The target is an SRPBCC domain-containing protein from Chlorobaculum, possibly a single domain of it. Its binding site is a largely hydrophobic surface of strands, loops and a helical stretch.

Target sequence: MNSIRTEVIVDAPPEQVWAVLTGLDRYCEWNPCIRSVDGEGGPDQTLLITIRFAWLPPIRFKAQLDRFRQNEILGWRAVFLAGLFIGHHWFELHPLDSGSSTRFVHCETFDGLLSTPIFVVLSGLFRQGYTAMNRALKTRVEQK

Starting minibinder, 83 residues: SEELEQFAKVLLAAVRKAKKVEKALGGKDKELQKAMDDIEKRLEKELKDGDVTLAKVAKNIPAVPAAHVKVMAKVRKKAAEAN

The predicted pose of the binder on its target:
Amino acid sequence: MNSIRTEVIVDAPPEQVWAVLTGLDRYCEWNPCIRSVDGEGGPDQTLLITIRFAWLPPIRFKAQLDRFRQNEILGWRAVFLAGLFIGHHWFELHPLDSGSSTRFVHCETFDGLLSTPIFVVLSGLFRQGYTAMNRALKTRVEQK
Amino acid sequence: SEELEQFAKVLLAAVRKAKKVEKALGGKDKELQKAMDDIEKRLEKELKDGDVTLAKVAKNIPAVPAAHVKVMAKVRKKAAEAN
């Protein structure tokens, strides 16, 4: 399975991490990778996301918010190239230290006939970007 | 469409990066250089002409990663020789 899993420990309760993650209009202030997230109305909210990985040009795309449980999980699915490339992206929040700290888990899996050739080239850039994002999240949450 | 053009631009950036890395390694693999040049020129023409279709993007996606894999194998080989 083509997948990426990165983690960071945040010295704050899950609700404080959640507040930053769900402040979608402020991603540009702290997130070096996910540069913006704009919501559209609907039962499974459509998001318009701009991402930037290292030396690649920025990419803007639509995604469906398909995982949302307060203080626990936030995630979206993006379908590209008529289903030939599909990204399933989510964040998990796990309480630590009786809820005073959070294990933040950042995951993505890839499906579709073109997922393997794309993953071969880009997975390193994805891992680097997500690791940088996780550190920026930690800094943003801990310094508020 | 905007999505197809974004993928073509990503592929163009990727092949241009691979060319830079191969040149930094000494630029000695003329077959790989020609293959990367051909892919780059094809992508440039498709973008210039506004002729970026799903079929063309789907064909270019395996080709650019294949060139990238060959360049990265050379990077690993050169690192191994330094040890």

The binder's first helix lies against target residues including Trp55, Ile59 and Phe80, while its third reaches from target Leu81 and Leu84 to Pro117 and Val121. Every structure and binding outcome here is computed, and none is measured. Each round makes swaps in the best binder so far, the incumbent.

Problem: Predict the consequence of valine in place of Leu54 for target engagement.

Solution: Probably weaker engagement. Leucine rests against target Leu81 and Leu84, whereas valine only grazes them, apparently too short to fill the space.

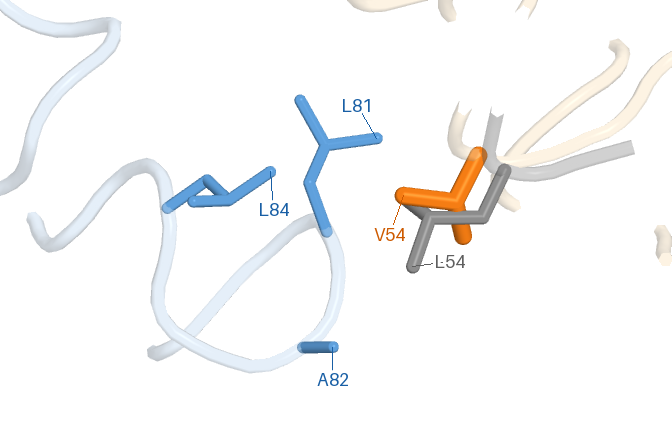
Valine (orange) in place of Leu54 (gray), with target Leu81, Ala82 and Leu84 in blue. Only one of the repeated predictions is pictured each time, with dashes for its possible hydrogen bonds; only those that persist from model to model count as bonds in the text.

Problem: With phenylalanine in place of Pro65, would you expect a stronger or weaker binder?

Solution: Much stronger, by prediction, and the swap is kept. Proline meets target Pro117 and Val121; phenylalanine meets Pro117 and Val120. Binder His68 gains a hydrogen bond to the target's Val120 backbone, while binder Val10 and Ala14 pick up target Leu122 and Trp55, respectively. The broad ring plausibly covers this nonpolar patch better, and removing proline may also relax the helix.

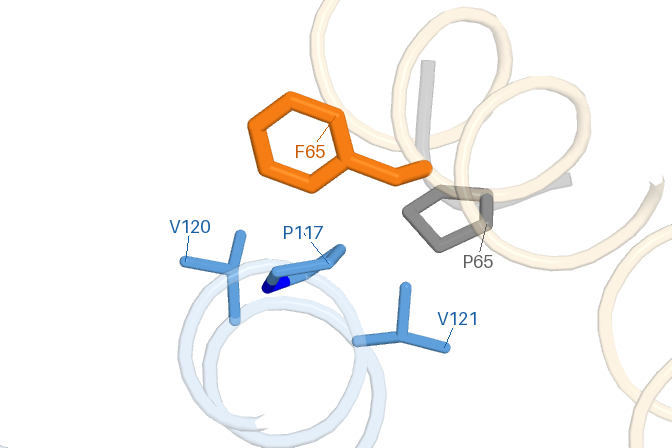
Phenylalanine in place of Pro65, with target Pro117, Val120 and Val121.

Problem: How does alanine in place of His68 fare against the incumbent?

Solution: It is predicted to fare worse. Alanine still touches target Val121 but gives up both the packing and the backbone hydrogen bond at Val120, a likely cause of the decline. The new contacts of binder Val10 and Ala14 also go, although Phe65 gains target Val121.

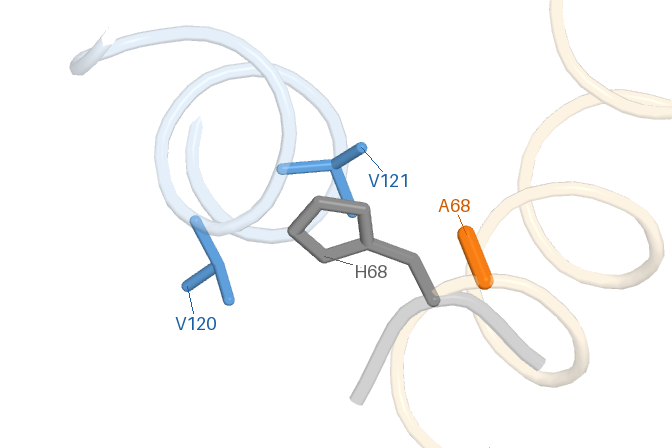
Alanine in place of His68, with target Val120 and Val121.

Problem: What's the binding verdict on isoleucine in place of Val64?

Solution: Favorable: stronger predicted binding, so Ile64 joins the incumbent. Valine has no consistent target contact, while isoleucine, one carbon larger, reaches target Val121. That seems to outweigh binder Val10 and Ala14 losing target Leu122 and Trp55.

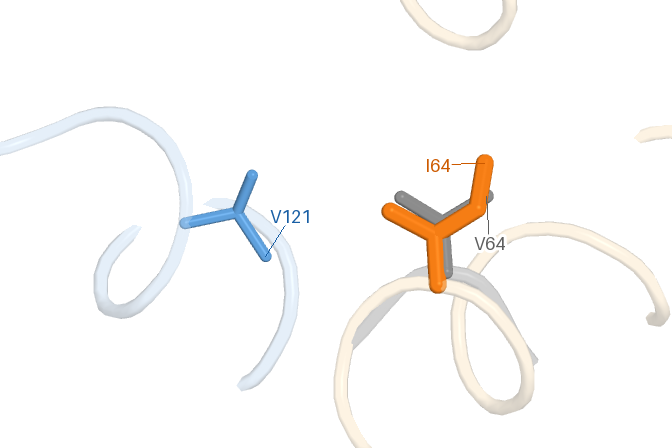
Isoleucine in place of Val64, with target Val121.

Problem: Predict the consequence of lysine in place of Glu3 together with tyrosine in place of Lys17.

Solution: Probably far weaker engagement. In the incumbent, Glu3 lies against target Phe80 and hydrogen-bonds to the Leu81 backbone, and binder Lys17 leans on target Trp55. The variant cannot be placed reliably, so its contacts offer no explanation, and neither swap can be blamed alone.

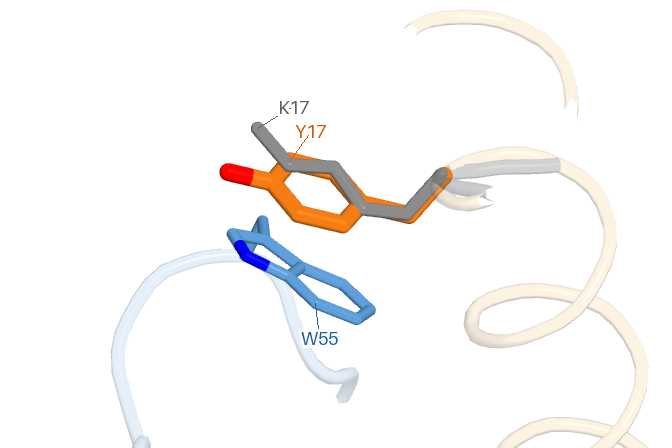
Tyrosine in place of Lys17 near target Trp55, with the variant laid onto the earlier pose.

Problem: Would tryptophan in place of Phe7, plus leucine in place of Pro62, make a stronger or weaker binder?

Solution: Stronger, as modelled, and both carry forward. Tryptophan keeps target Phe80, Leu81 and Phe85 and adds Ile118. Leucine reaches target Leu114 and Pro117, where proline has no lasting contact. Binder Val57 and Ile61 lose target Leu81 and Leu114, respectively. Added hydrophobic coverage may explain the gain, but this round cannot apportion it.

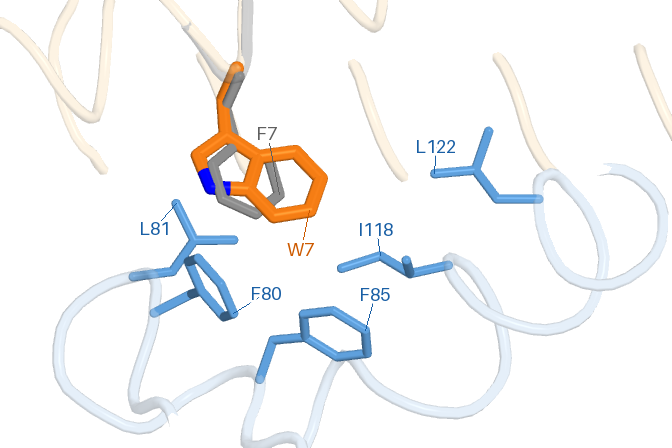
Tryptophan in place of Phe7, with target Phe80, Leu81, Phe85 and Ile118.

Problem: How does isoleucine in place of Phe65 compare with the incumbent?

Solution: It fares far worse in prediction. Both side chains touch target Pro117 and Val120, though binder Leu62 loses target Leu114. The contacts hardly explain so large a drop; perhaps a branched chain fits less well than a flat ring.

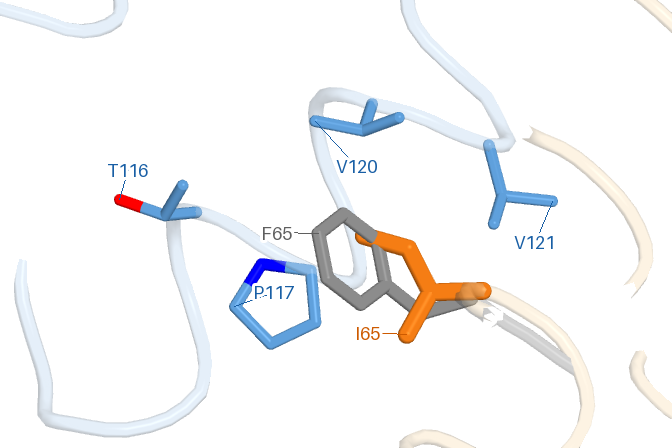
Isoleucine in place of Phe65, with target Pro117, Val120 and Val121.

Problem: What's the verdict on tyrosine in place of Leu54 with isoleucine in place of His68?

Solution: Unfavorable: weaker computed binding. Tyrosine keeps target Leu81 but trades Leu84 for Ala82. Isoleucine loses histidine's hydrogen bond and only brushes target Val120 and Val121. New contacts from binder Val10 and Val57 do not compensate. The lost bond echoes the alanine result, but either swap could contribute.

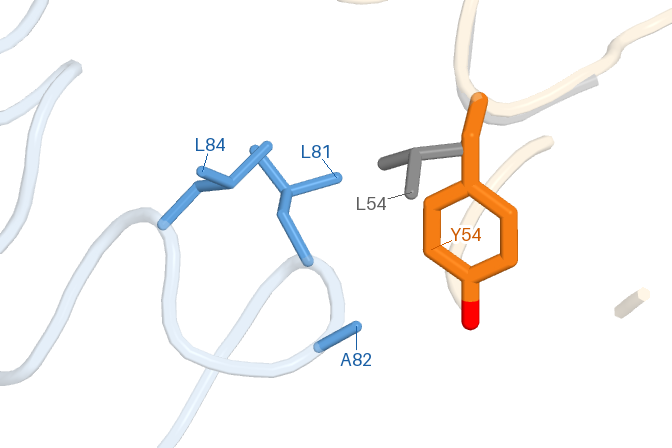
Tyrosine in place of Leu54, with target Leu81, Ala82 and Leu84.

Problem: Predict the effect of arginine in place of Lys17.

Solution: Probably no change in engagement, and lysine stays. Both long, positively charged side chains lie against target Trp55, apparently serving equally well.

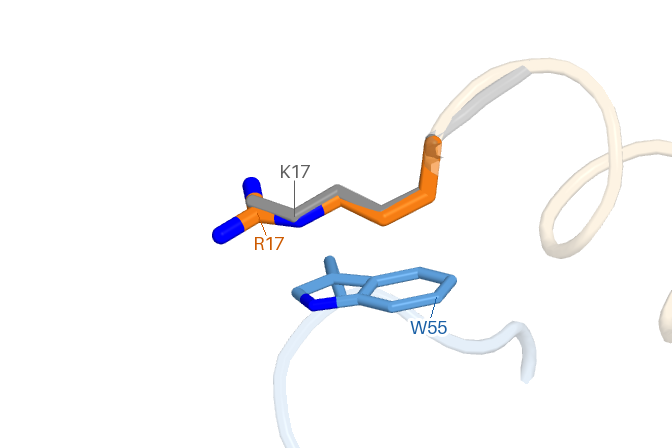
Arginine in place of Lys17, with target Trp55.

Problem: With phenylalanine in place of both Leu4 and Leu54, is the binder stronger or weaker?

Solution: Weaker, by prediction. Phe4 firms up a glancing contact with target Leu81, Phe54 retains target Leu81 and Leu84, and binder Val10 gains target Leu122. These contacts leave the decline unexplained: touching more need not mean fitting better.

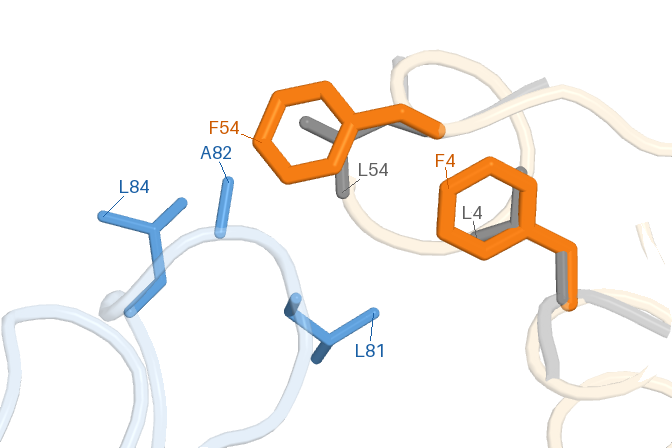
Phenylalanine in place of Leu4 and Leu54, with target Leu81, Ala82 and Leu84.

Problem: How does valine in place of Glu3 fare?

Solution: Far worse, as computed. Glutamate's packing against target Phe80 and its hydrogen bond to the Leu81 backbone both vanish. Valine's short side chain cannot hydrogen-bond, so the swap probably removes an anchor.

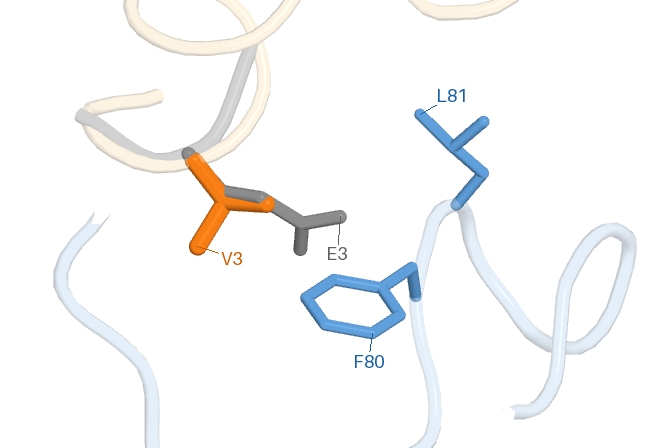
Valine in place of Glu3, with target Phe80 and Leu81.

Problem: What's the verdict on glycine in place of Glu3 with isoleucine in place of Phe65?

Solution: Very unfavorable: much weaker predicted binding. Glycine keeps none of glutamate's contacts, and isoleucine leaves target Pro117 and Val120 to skim Leu122. Binder Val10, Ala13 and Leu62 also lose contacts, suggesting that both helices sit less well.

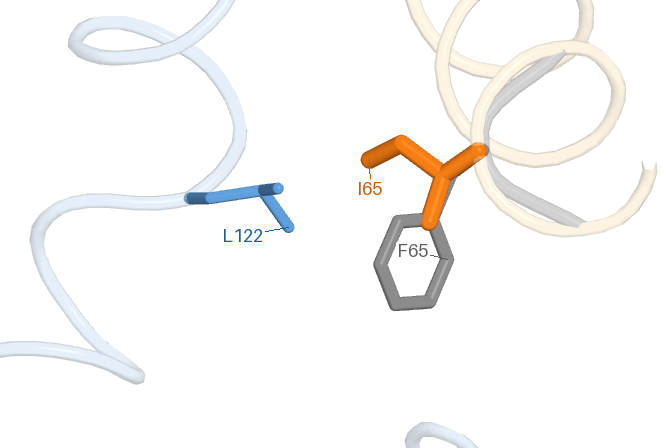
Isoleucine in place of Phe65 near target Leu122, with the old binder laid onto the new pose.

Problem: Predict the consequence of tyrosine in place of Phe65.

Solution: Probably weaker engagement. The binder adopts a different pose, with the ring leaving target Pro117 and Val120 for Leu56, Pro57 and Ile59 and hydrogen-bonding to the Pro57 backbone. The added hydroxyl may suit the original nonpolar patch poorly.

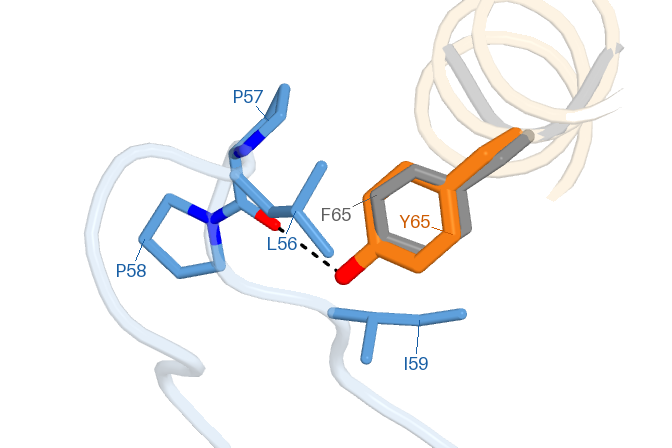
Tyrosine in place of Phe65 near target Leu56, Pro57 and Ile59, with the old binder laid onto the new pose.

Problem: Would arginine in place of Leu4 give a stronger or weaker binder?

Solution: Neither; predicted binding is comparable, and leucine stays. Its faint touch on target Leu81 disappears, while binder Val57 picks up that residue. Position 4 seems peripheral.

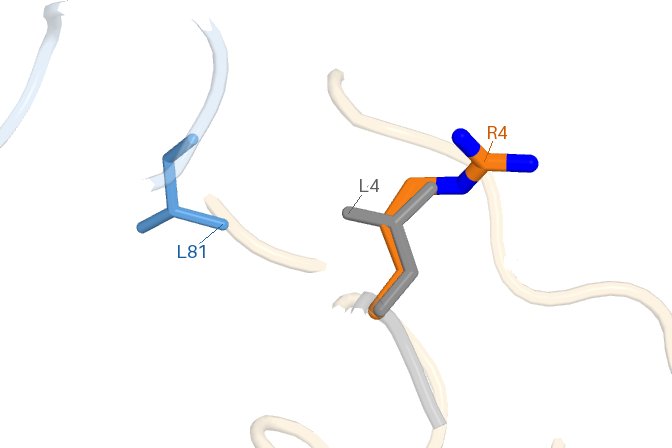
Arginine in place of Leu4, with target Leu81.

Problem: How does methionine in place of Ala13 fare against the incumbent?

Solution: About equally in prediction, so alanine remains. Methionine keeps target Trp55 and extends to Pro57, but the extra contact may only offset the cost of ordering a flexible chain.

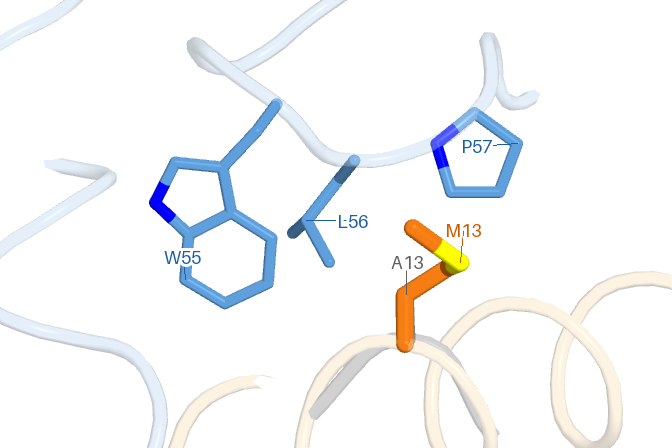
Methionine in place of Ala13, with target Trp55, Leu56 and Pro57.

Problem: What's the verdict on phenylalanine in place of Trp7?

Solution: Indifferent: no real change in expected binding, and tryptophan stays. Phenylalanine loses target Ile118 but holds Phe80, Leu81 and Phe85. This reversal suggests that binder Leu62 supplies most of the earlier paired gain.

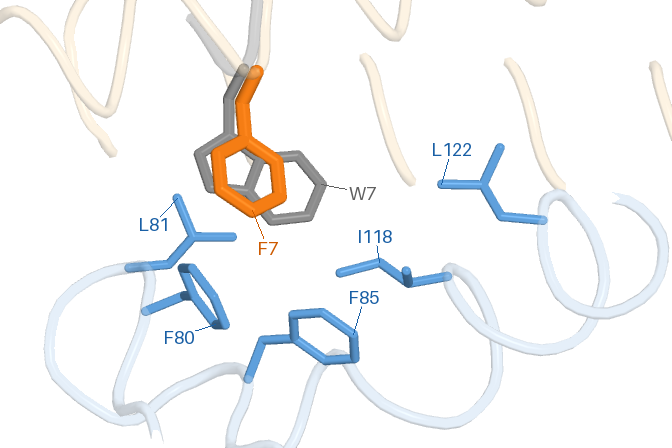
Phenylalanine in place of Trp7, with target Phe80, Leu81, Phe85 and Ile118.

Problem: Predict the effect of lysine in place of Ala73.

Solution: Probably no change in engagement, and the incumbent stands. Neither residue makes sustained contact with the target, so the added charge presumably has little to act on.

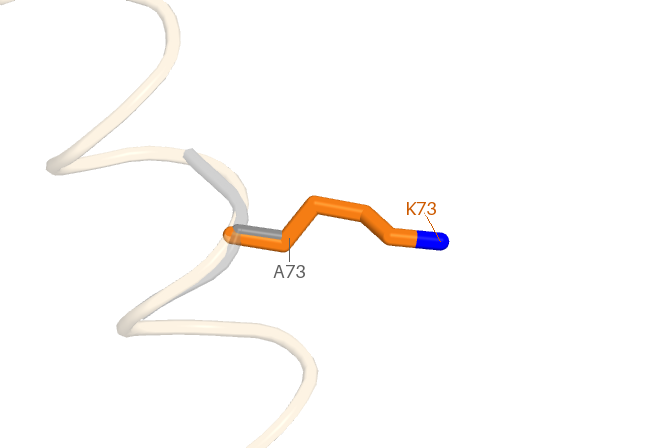
Lysine in place of Ala73, with no target residue close enough to draw.

The best design overall carries leucine in place of Pro62, isoleucine in place of Val64, phenylalanine in place of Pro65 and tryptophan in place of Phe7. It is predicted to bind far better than the start, with a confidently modelled interface.

Final sequence: SEELEQWAKVLLAAVRKAKKVEKALGGKDKELQKAMDDIEKRLEKELKDGDVTLAKVAKNILAIFAAHVKVMAKVRKKAAEAN

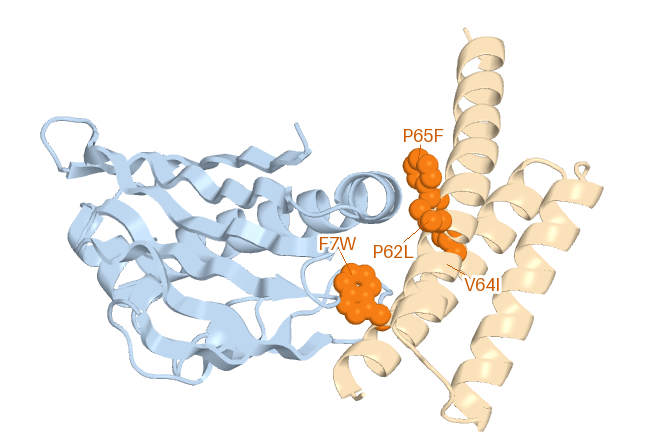
The final complex, with the target pale blue, the binder pale orange and the changed side chains as orange spheres.

The predictions favor a binder that covers the target's Leu114 to Val121 stretch with hydrophobic side chains from its third helix: Leu62, Ile64 and especially Phe65, alongside the unchanged Ile61. Binder Leu54 suits target Leu81 and Leu84, and either phenylalanine or tryptophan at binder position 7 serves the cluster around target Phe80. They also favor two polar anchors to the target backbone, binder Glu3 to target Leu81 and binder His68 to target Val120.

Binder Gln6 and Val10 contact the region around target Ile59 but are untested, while positions 4, 13, 17 and 73 tolerate the single swaps tried without gaining from them. The predictions argue against replacing either anchor with a small nonpolar residue, shortening Leu54, or putting isoleucine or tyrosine at position 65. Aromatics at position 54 also look unpromising, though they appear only in paired swaps.